The binder covers a patch of β-strands and adjoining loops on the sporulation protein YabP from Eubacteriales. A phenylalanine, an isoleucine and a leucine give this surface hydrophobic footholds, among a histidine and many acidic side chains.

The target sequence is: MEEKVKKPHSLQLENRNGLKMTGVTDVEAFDEECVTVYTDYGCLSISGSALHIDELNIKNGVLQISGEVSALVYSSKKSKEKGFLKRVFGA

The starting design, an 88-residue minibinder, is: PSELLKEAKELREMIKNAKGDPKFVIIQFLNRIFEIIRALRELYKLGKISEARLRAAENLREFMRENRRDFSKKILLKAVNKLIDILQ

This is the structural model for those sequences.
């Protein structure tokens, strides 16, 4: 079994209204109150108001968000590997 | 309201004419739709639109929240057409 190298992940929140992130592998969900993203270290839920995605570059793993941020919550749920569950249920 | 309607119609044309659907482009269209909904809330606070129009905007916001995981042109066009109906 080959070991995969996890993409380094960081975030920087300034004044609760500017969030810069690295290591983002995909955006799962977006509305003005919640942005959900995938990283190699878990699924991150970003909660707030008037959230606006200013930059998204999946190749470089960069995400920049503006708006009022109220919570940042990591979860191991909803990984991109949920396709395994679809195969099991879909068969 | 008439300036917002012009923006919504321009947005619809941009969505129809978008070639390829990279997720960031779709998200930029979503950003703009949410901006217009926020502008409608401000117009209500200023007494410039009816409560019924505000309720329609809130129903649109709920539609978008229900489809927040769907980054397709189809959902985006549905959302902008609903927005245009509110603004007319």

At the start, the binder's second helix lays F24, I27, L30, N31 and F34 across the target's F30–E32 and H52–L56 stretches. Arginines on helices 2 and 3 meet target E32 and E33, while a binder loop carrying R68, R69 and F71 follows target E28–F30. All structures here are predicted, and every outcome is computed from their interfaces rather than measured.

Round 1 tries L30F+F34D+R61F, which ranks far lower than the start. Binder L30 and F34 originally lie against target F30, and R61 pairs with target E32 and E33. The variant cannot be placed reliably, but adding a carboxylate and removing a positive charge beside an acidic loop is a plausible liability.

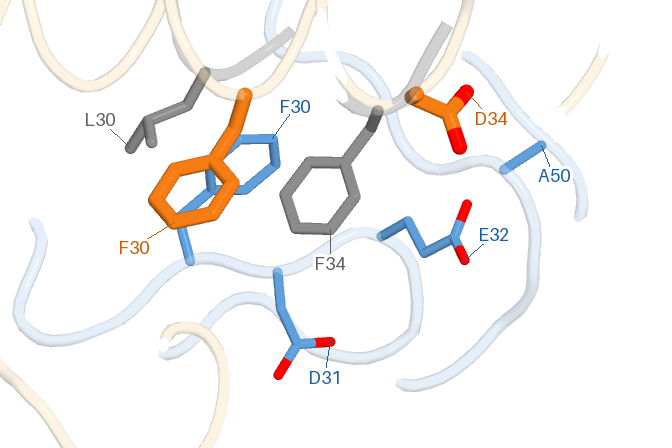
F34D and L30F on the earlier pose near target F30, D31, E32 and A50, with old side chains gray, new ones orange and target residues blue. Dashes in these pictures mark polar contacts in a single prediction; the text counts only contacts that most of the models share.

In round 2, N31Q+K48R is predicted to bind better and becomes the current lead. Glutamine keeps the hydrogen bonds to target H52 and the I53 backbone and, being one methylene longer, also packs against I53. Binder position 48 has no persistent contact either way, so I suspect the glutamine, though the two mutations are not separated.

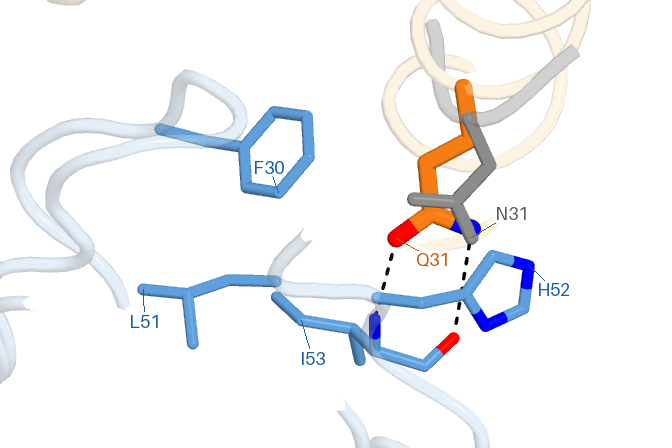
N31Q beside target F30, L51, H52 and I53.

Round 3, F24R+Q31D, ranks lower than the current lead. Binder F24 spreads over target I53 through L56, whereas arginine reaches only L56. Aspartate preserves the glutamine's contacts, which points to the lost ring, although extra negative charge may also hurt.

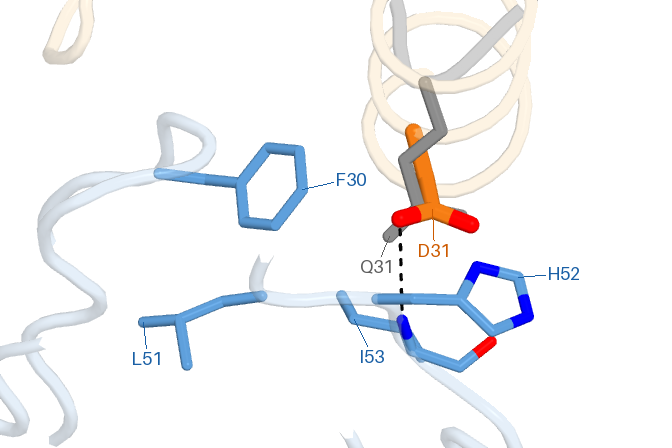
Q31D with target F30, L51, H52 and I53.

I27L+F34L+F71Y, in round 4, is computed to be strongly unfavorable. Leucine at binder position 27 trades target I53 for V27, and leucine at 34 keeps target F30 but loses D31 and E32. Where binder F71 covers target E28–F30, tyrosine only grazes F30. Any of these packing changes could contribute.

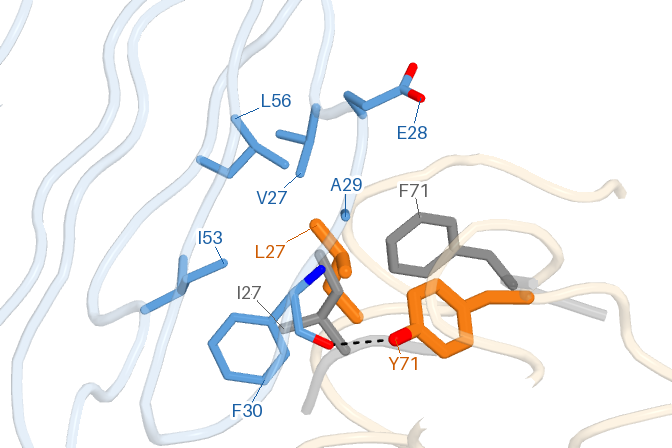
I27L and F71Y near target V27–F30, I53 and L56.

Round 5 brings R61I+R65K, which ranks about level, so the current lead stays. Isoleucine gives up the salt bridges to target E32 and E33, while lysine keeps the one to E33 but not to D31. The R61 bridges seem dispensable here, perhaps because water competes well for such charges.

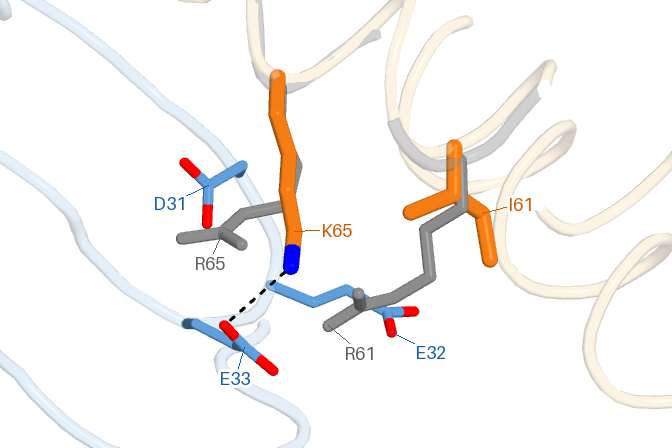
R61I and R65K opposite target D31, E32 and E33.

In round 6, F24M+E35W+R61A is expected to reduce affinity sharply. It replaces the ring on target I53–L56, a glutamate that just brushes target H52, and the arginine facing the acidic loop. No dependable pose emerges, but since round 5 tolerates losing R61, the other two mutations are likelier causes.

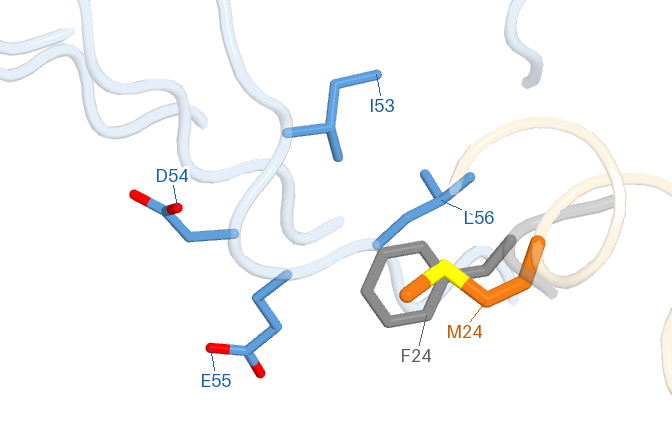
F24M overlaid on the earlier pose at target I53–L56.

Round 7 tests K23L+F34W, and predicted binding is much worse. Binder K23 pairs with target D26 and hydrogen-bonds to the V27 backbone. Leucine can do neither, and settles against target V27, L56, I58 and F84. Tryptophan loses the packing on target F30, and binder R68 loses its backbone hydrogen bond to that residue, suggesting a shifted interface.

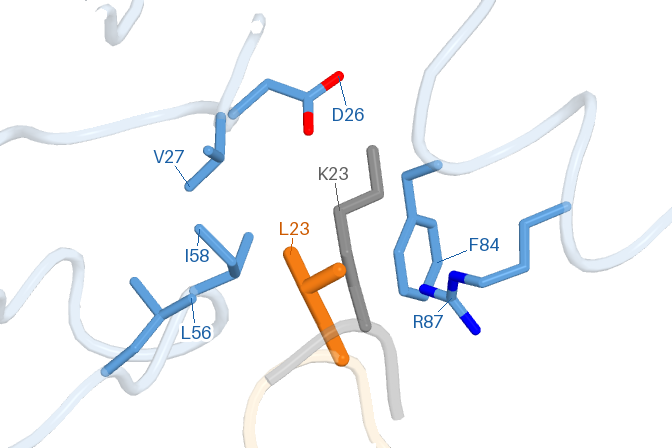
K23L, with the old binder laid onto the new pose, near target D26, V27, L56, I58 and F84.

K23L+F71V ranks far lower in round 8. Leucine again replaces the lysine's polar contacts with hydrophobic ones, and binder position 71 leaves target E28–F30 for F84 and V88. These new contacts near the target's C-terminus apparently do not compensate for those lost on the strand.

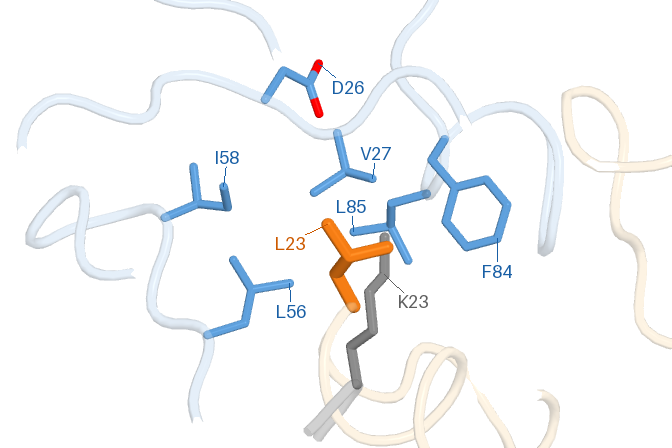
K23L among target D26, V27, L56, I58, F84 and L85.

Round 9, K23Y+L30I+Q31R, is computed to be highly unfavorable. The original residues engage target D26, V27, F30, H52 and I53, and the variant's placement is too uncertain to read. Altering two side chains that hydrogen-bond to the target backbone may be the trouble.

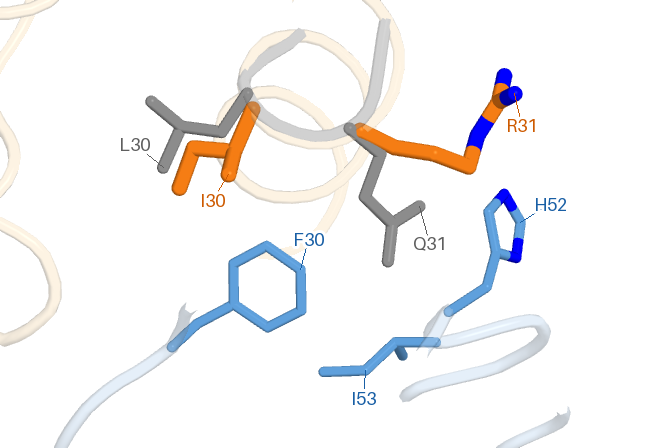
Q31R and L30I on the earlier pose beside target F30, H52 and I53.

With R69M+F71T, round 10 is predicted to bind much worse. Methionine touches target E28 but cannot reproduce the arginine's salt bridge, and threonine makes no lasting contact where the ring covered target E28–F30. Binder R68 also loses its backbone hydrogen bond, as though its neighbors help hold the loop against the strand.

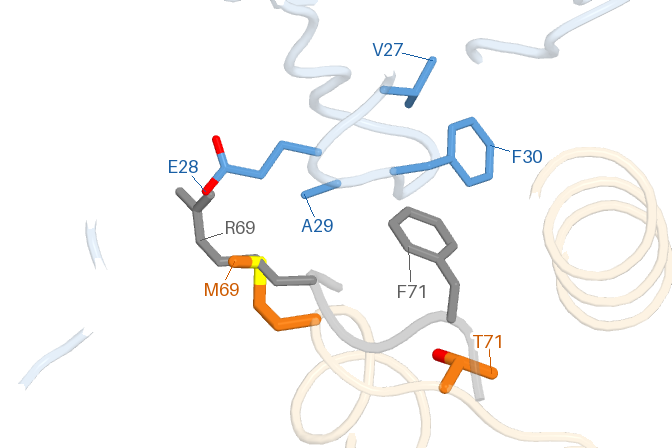
R69M and F71T along target V27–F30.

Round 11 introduces A18Q+F34Y+E58L, which is expected to enhance affinity, and all three join the current lead. Tyrosine sits on target F30, D31 and E32 just as phenylalanine does, and its hydroxyl may suit those polar surroundings. Binder positions 18 and 58 make no regular contact before or after, so the contacts do not explain the gain.

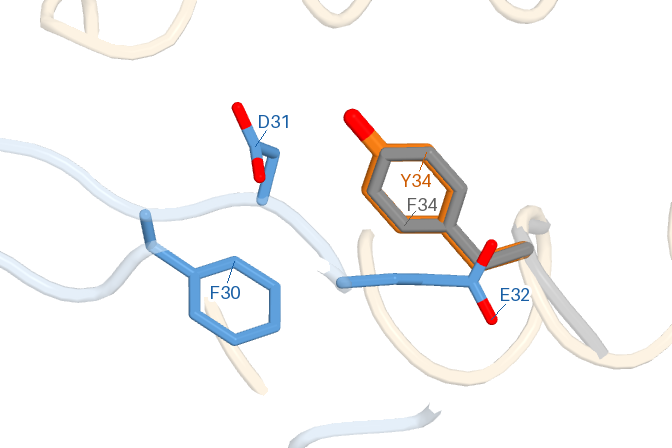
F34Y against target F30, D31 and E32.

In round 12, R68M+F71W ranks far below the current lead. Methionine rests on target A29 and F30, but the arginine's backbone hydrogen bond to F30 is gone. Tryptophan fails to keep the phenylalanine's hold on target E28–F30, so an aromatic ring alone seems insufficient there.

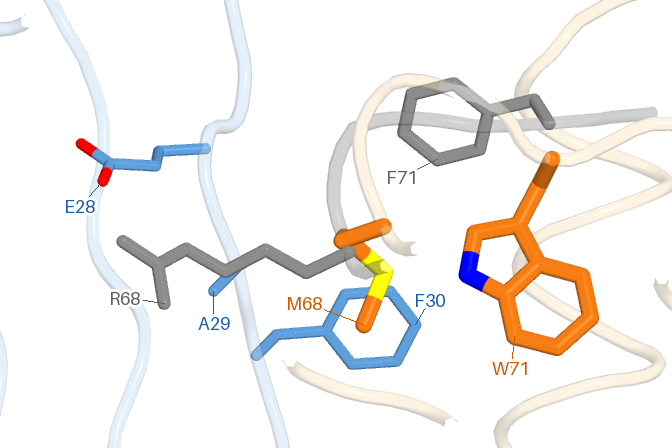
R68M and F71W, with the old binder laid onto the new pose, by target E28, A29 and F30.

Round 13 tries R68I+R69L, and the computed effect is very unfavorable. The arginines provide packing on target A29 and D31, the backbone bond to F30 and a salt bridge to E28. Without a trustworthy pose, I can only infer that aliphatic side chains suit this acidic strand poorly.

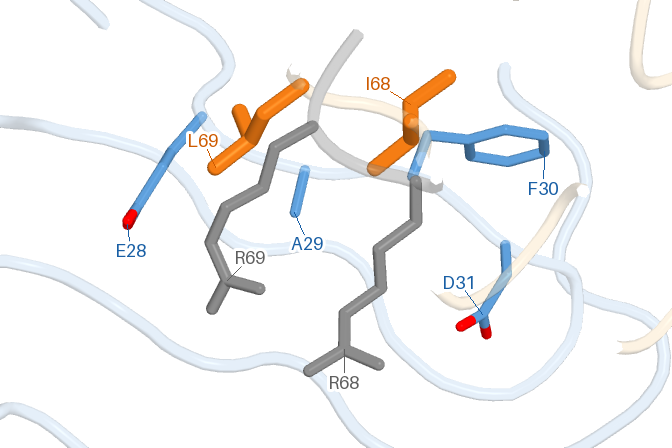
R68I and R69L superimposed on the earlier pose along target E28–D31.

F29Y+L43E, in round 14, leaves the ranking essentially unchanged and is not carried forward. Both positions are on binder helix 2, but neither engages the target consistently before or after, which fits the neutral result.

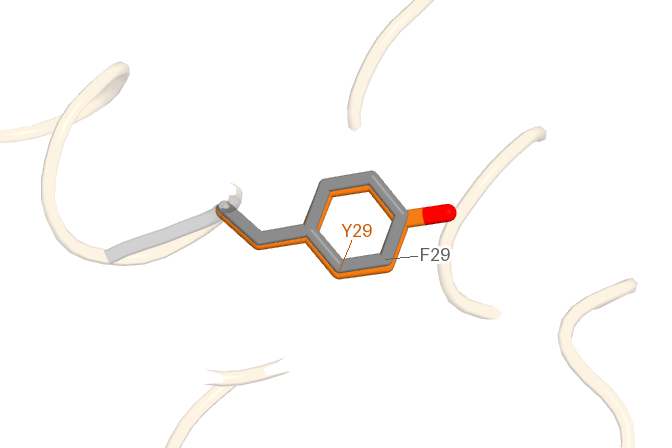
F29Y, with no target residue near enough to draw.

For round 15, I27Y+R38T+R69Y is predicted to bind far worse. Binder I27 nestles against target F30 and I53, while R38 and R69 pair with target E32 and E28, respectively. The variant has no reliable docking, so crowding by the tyrosine at 27 and the loss of salt bridges both remain conjectures.

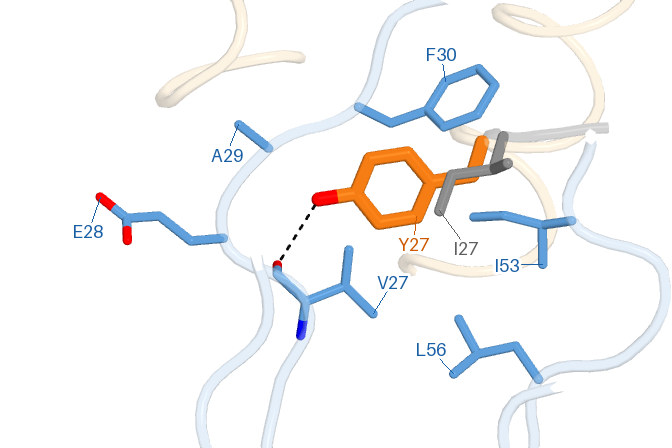
I27Y amid target V27–F30, I53 and L56.

Round 16, F24M+F71L, is expected to reduce affinity greatly. Methionine retains only L56 of the target's I53–L56 stretch, and leucine merely skims target V27 and F30 instead of covering E28–F30. Both replacements are hydrophobic, so the broad, flat shape of one or both rings probably matters.

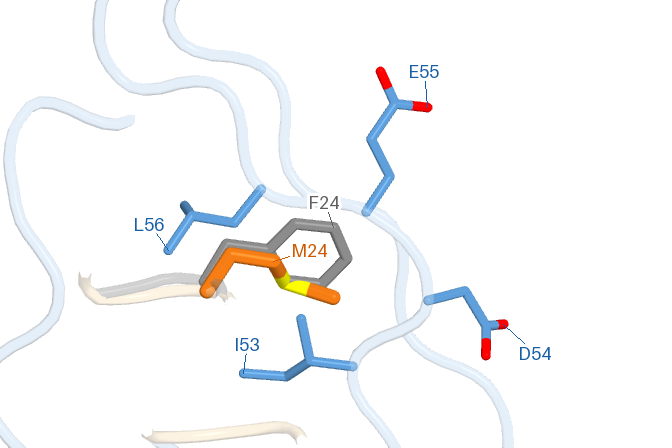
F24M next to target I53, D54, E55 and L56.

In round 17, K23E+Y34F ranks much lower. Glutamate puts a negative charge beside target D26, where lysine offered a salt bridge. Phenylalanine keeps the packing on target F30–E32 and is present in earlier leads, so the charge reversal is probably the main cost.

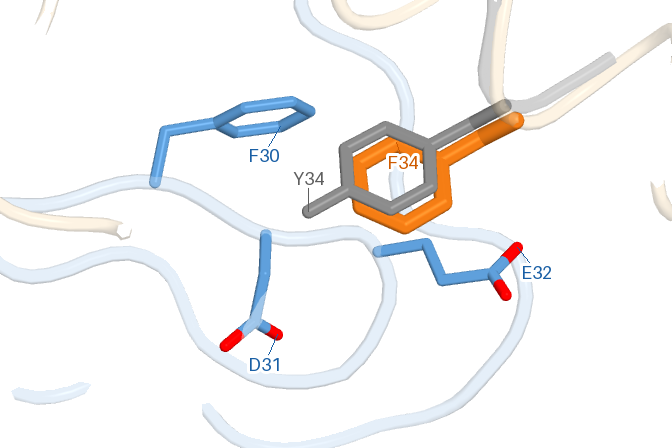
Y34F beside target F30, D31 and E32.

Y34F+R68A+R69F is computed to be strongly unfavorable in round 18. The tyrosine lies on target F30–E32 and the arginines along E28–D31, but their replacements cannot be located with confidence. The parallel with round 13 implicates the loop mutations.

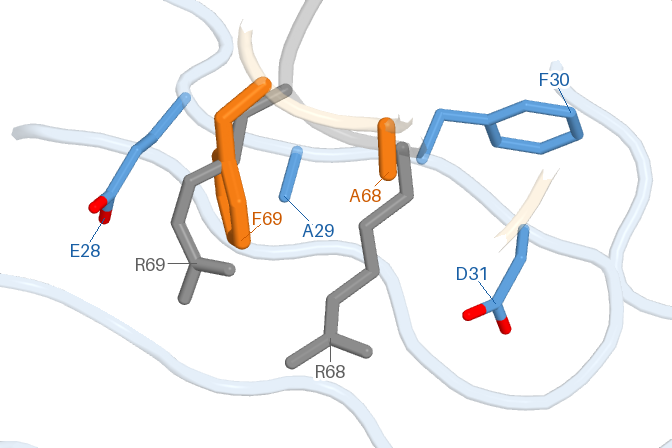
R68A and R69F on the earlier pose near target E28–D31.

Round 19 makes L30I+R65L+F71Y, which is predicted to bind much worse. Isoleucine packs more fully on target F30 than the original leucine, but L65 forfeits the salt bridges to target D31 and E33. As in round 4, Y71 scarcely reaches target F30, suggesting that the added hydroxyl is hard to accommodate where phenylalanine lies.

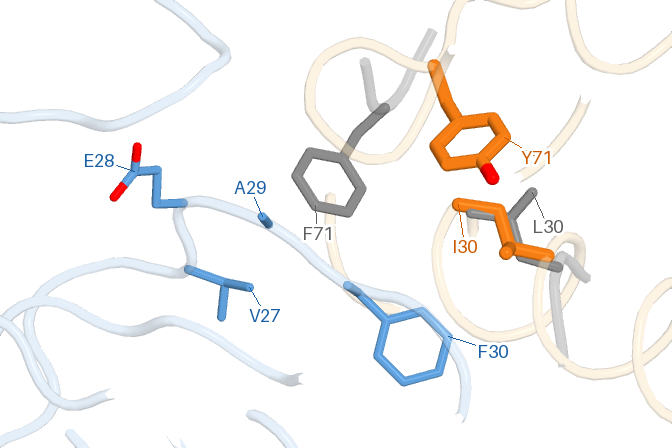
F71Y and L30I near target V27–F30.

The best design is the round 11 lead, A18Q+N31Q+F34Y+K48R+E58L relative to the start, and it ranks far higher than the starting design.

Its sequence is: PSELLKEAKELREMIKNQKGDPKFVIIQFLQRIYEIIRALRELYKLGRISEARLRAALNLREFMRENRRDFSKKILLKAVNKLIDILQ

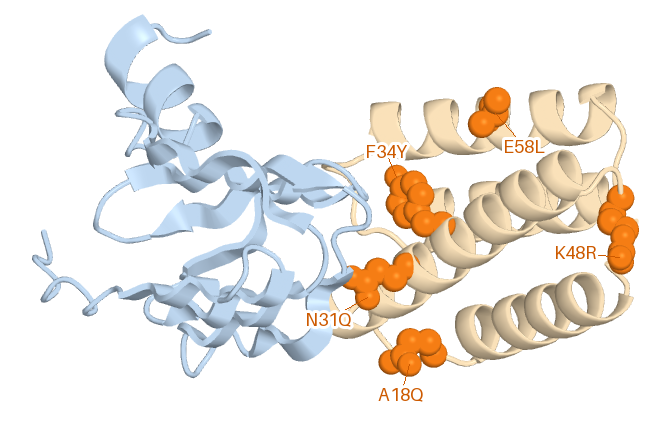
The final complex, with the target pale blue, the binder pale orange and side chains that differ from the start as orange spheres.

The predictions favor a binder that packs closely around target F30 and I53–L56 and surrounds that packing with hydrogen bonds and positive charge. On binder helix 2, that means lysine at 23 for target D26 and the V27 backbone, phenylalanine at 24 across target I53–L56, and isoleucine at 27 against target F30 and I53. The favored helix also has glutamine at 31 for target H52 and I53, and tyrosine or phenylalanine at 34 over target F30–E32.

In the binder loop, the models prefer R68 with its backbone bonded to target F30, R69 paired with target E28, and phenylalanine at 71. Every variant altering this loop ranks far lower, although each carries more than one mutation. Binder R38, R61 and R65 complement the target's D31–E33 acids, with some latitude, since R61 can go while 65 becomes lysine.

The predictions argue against placing acidic side chains beside the target's carboxylates, exchanging K23 or the loop arginines for hydrophobic residues, and replacing F24 or F71, even with residues that look conservative.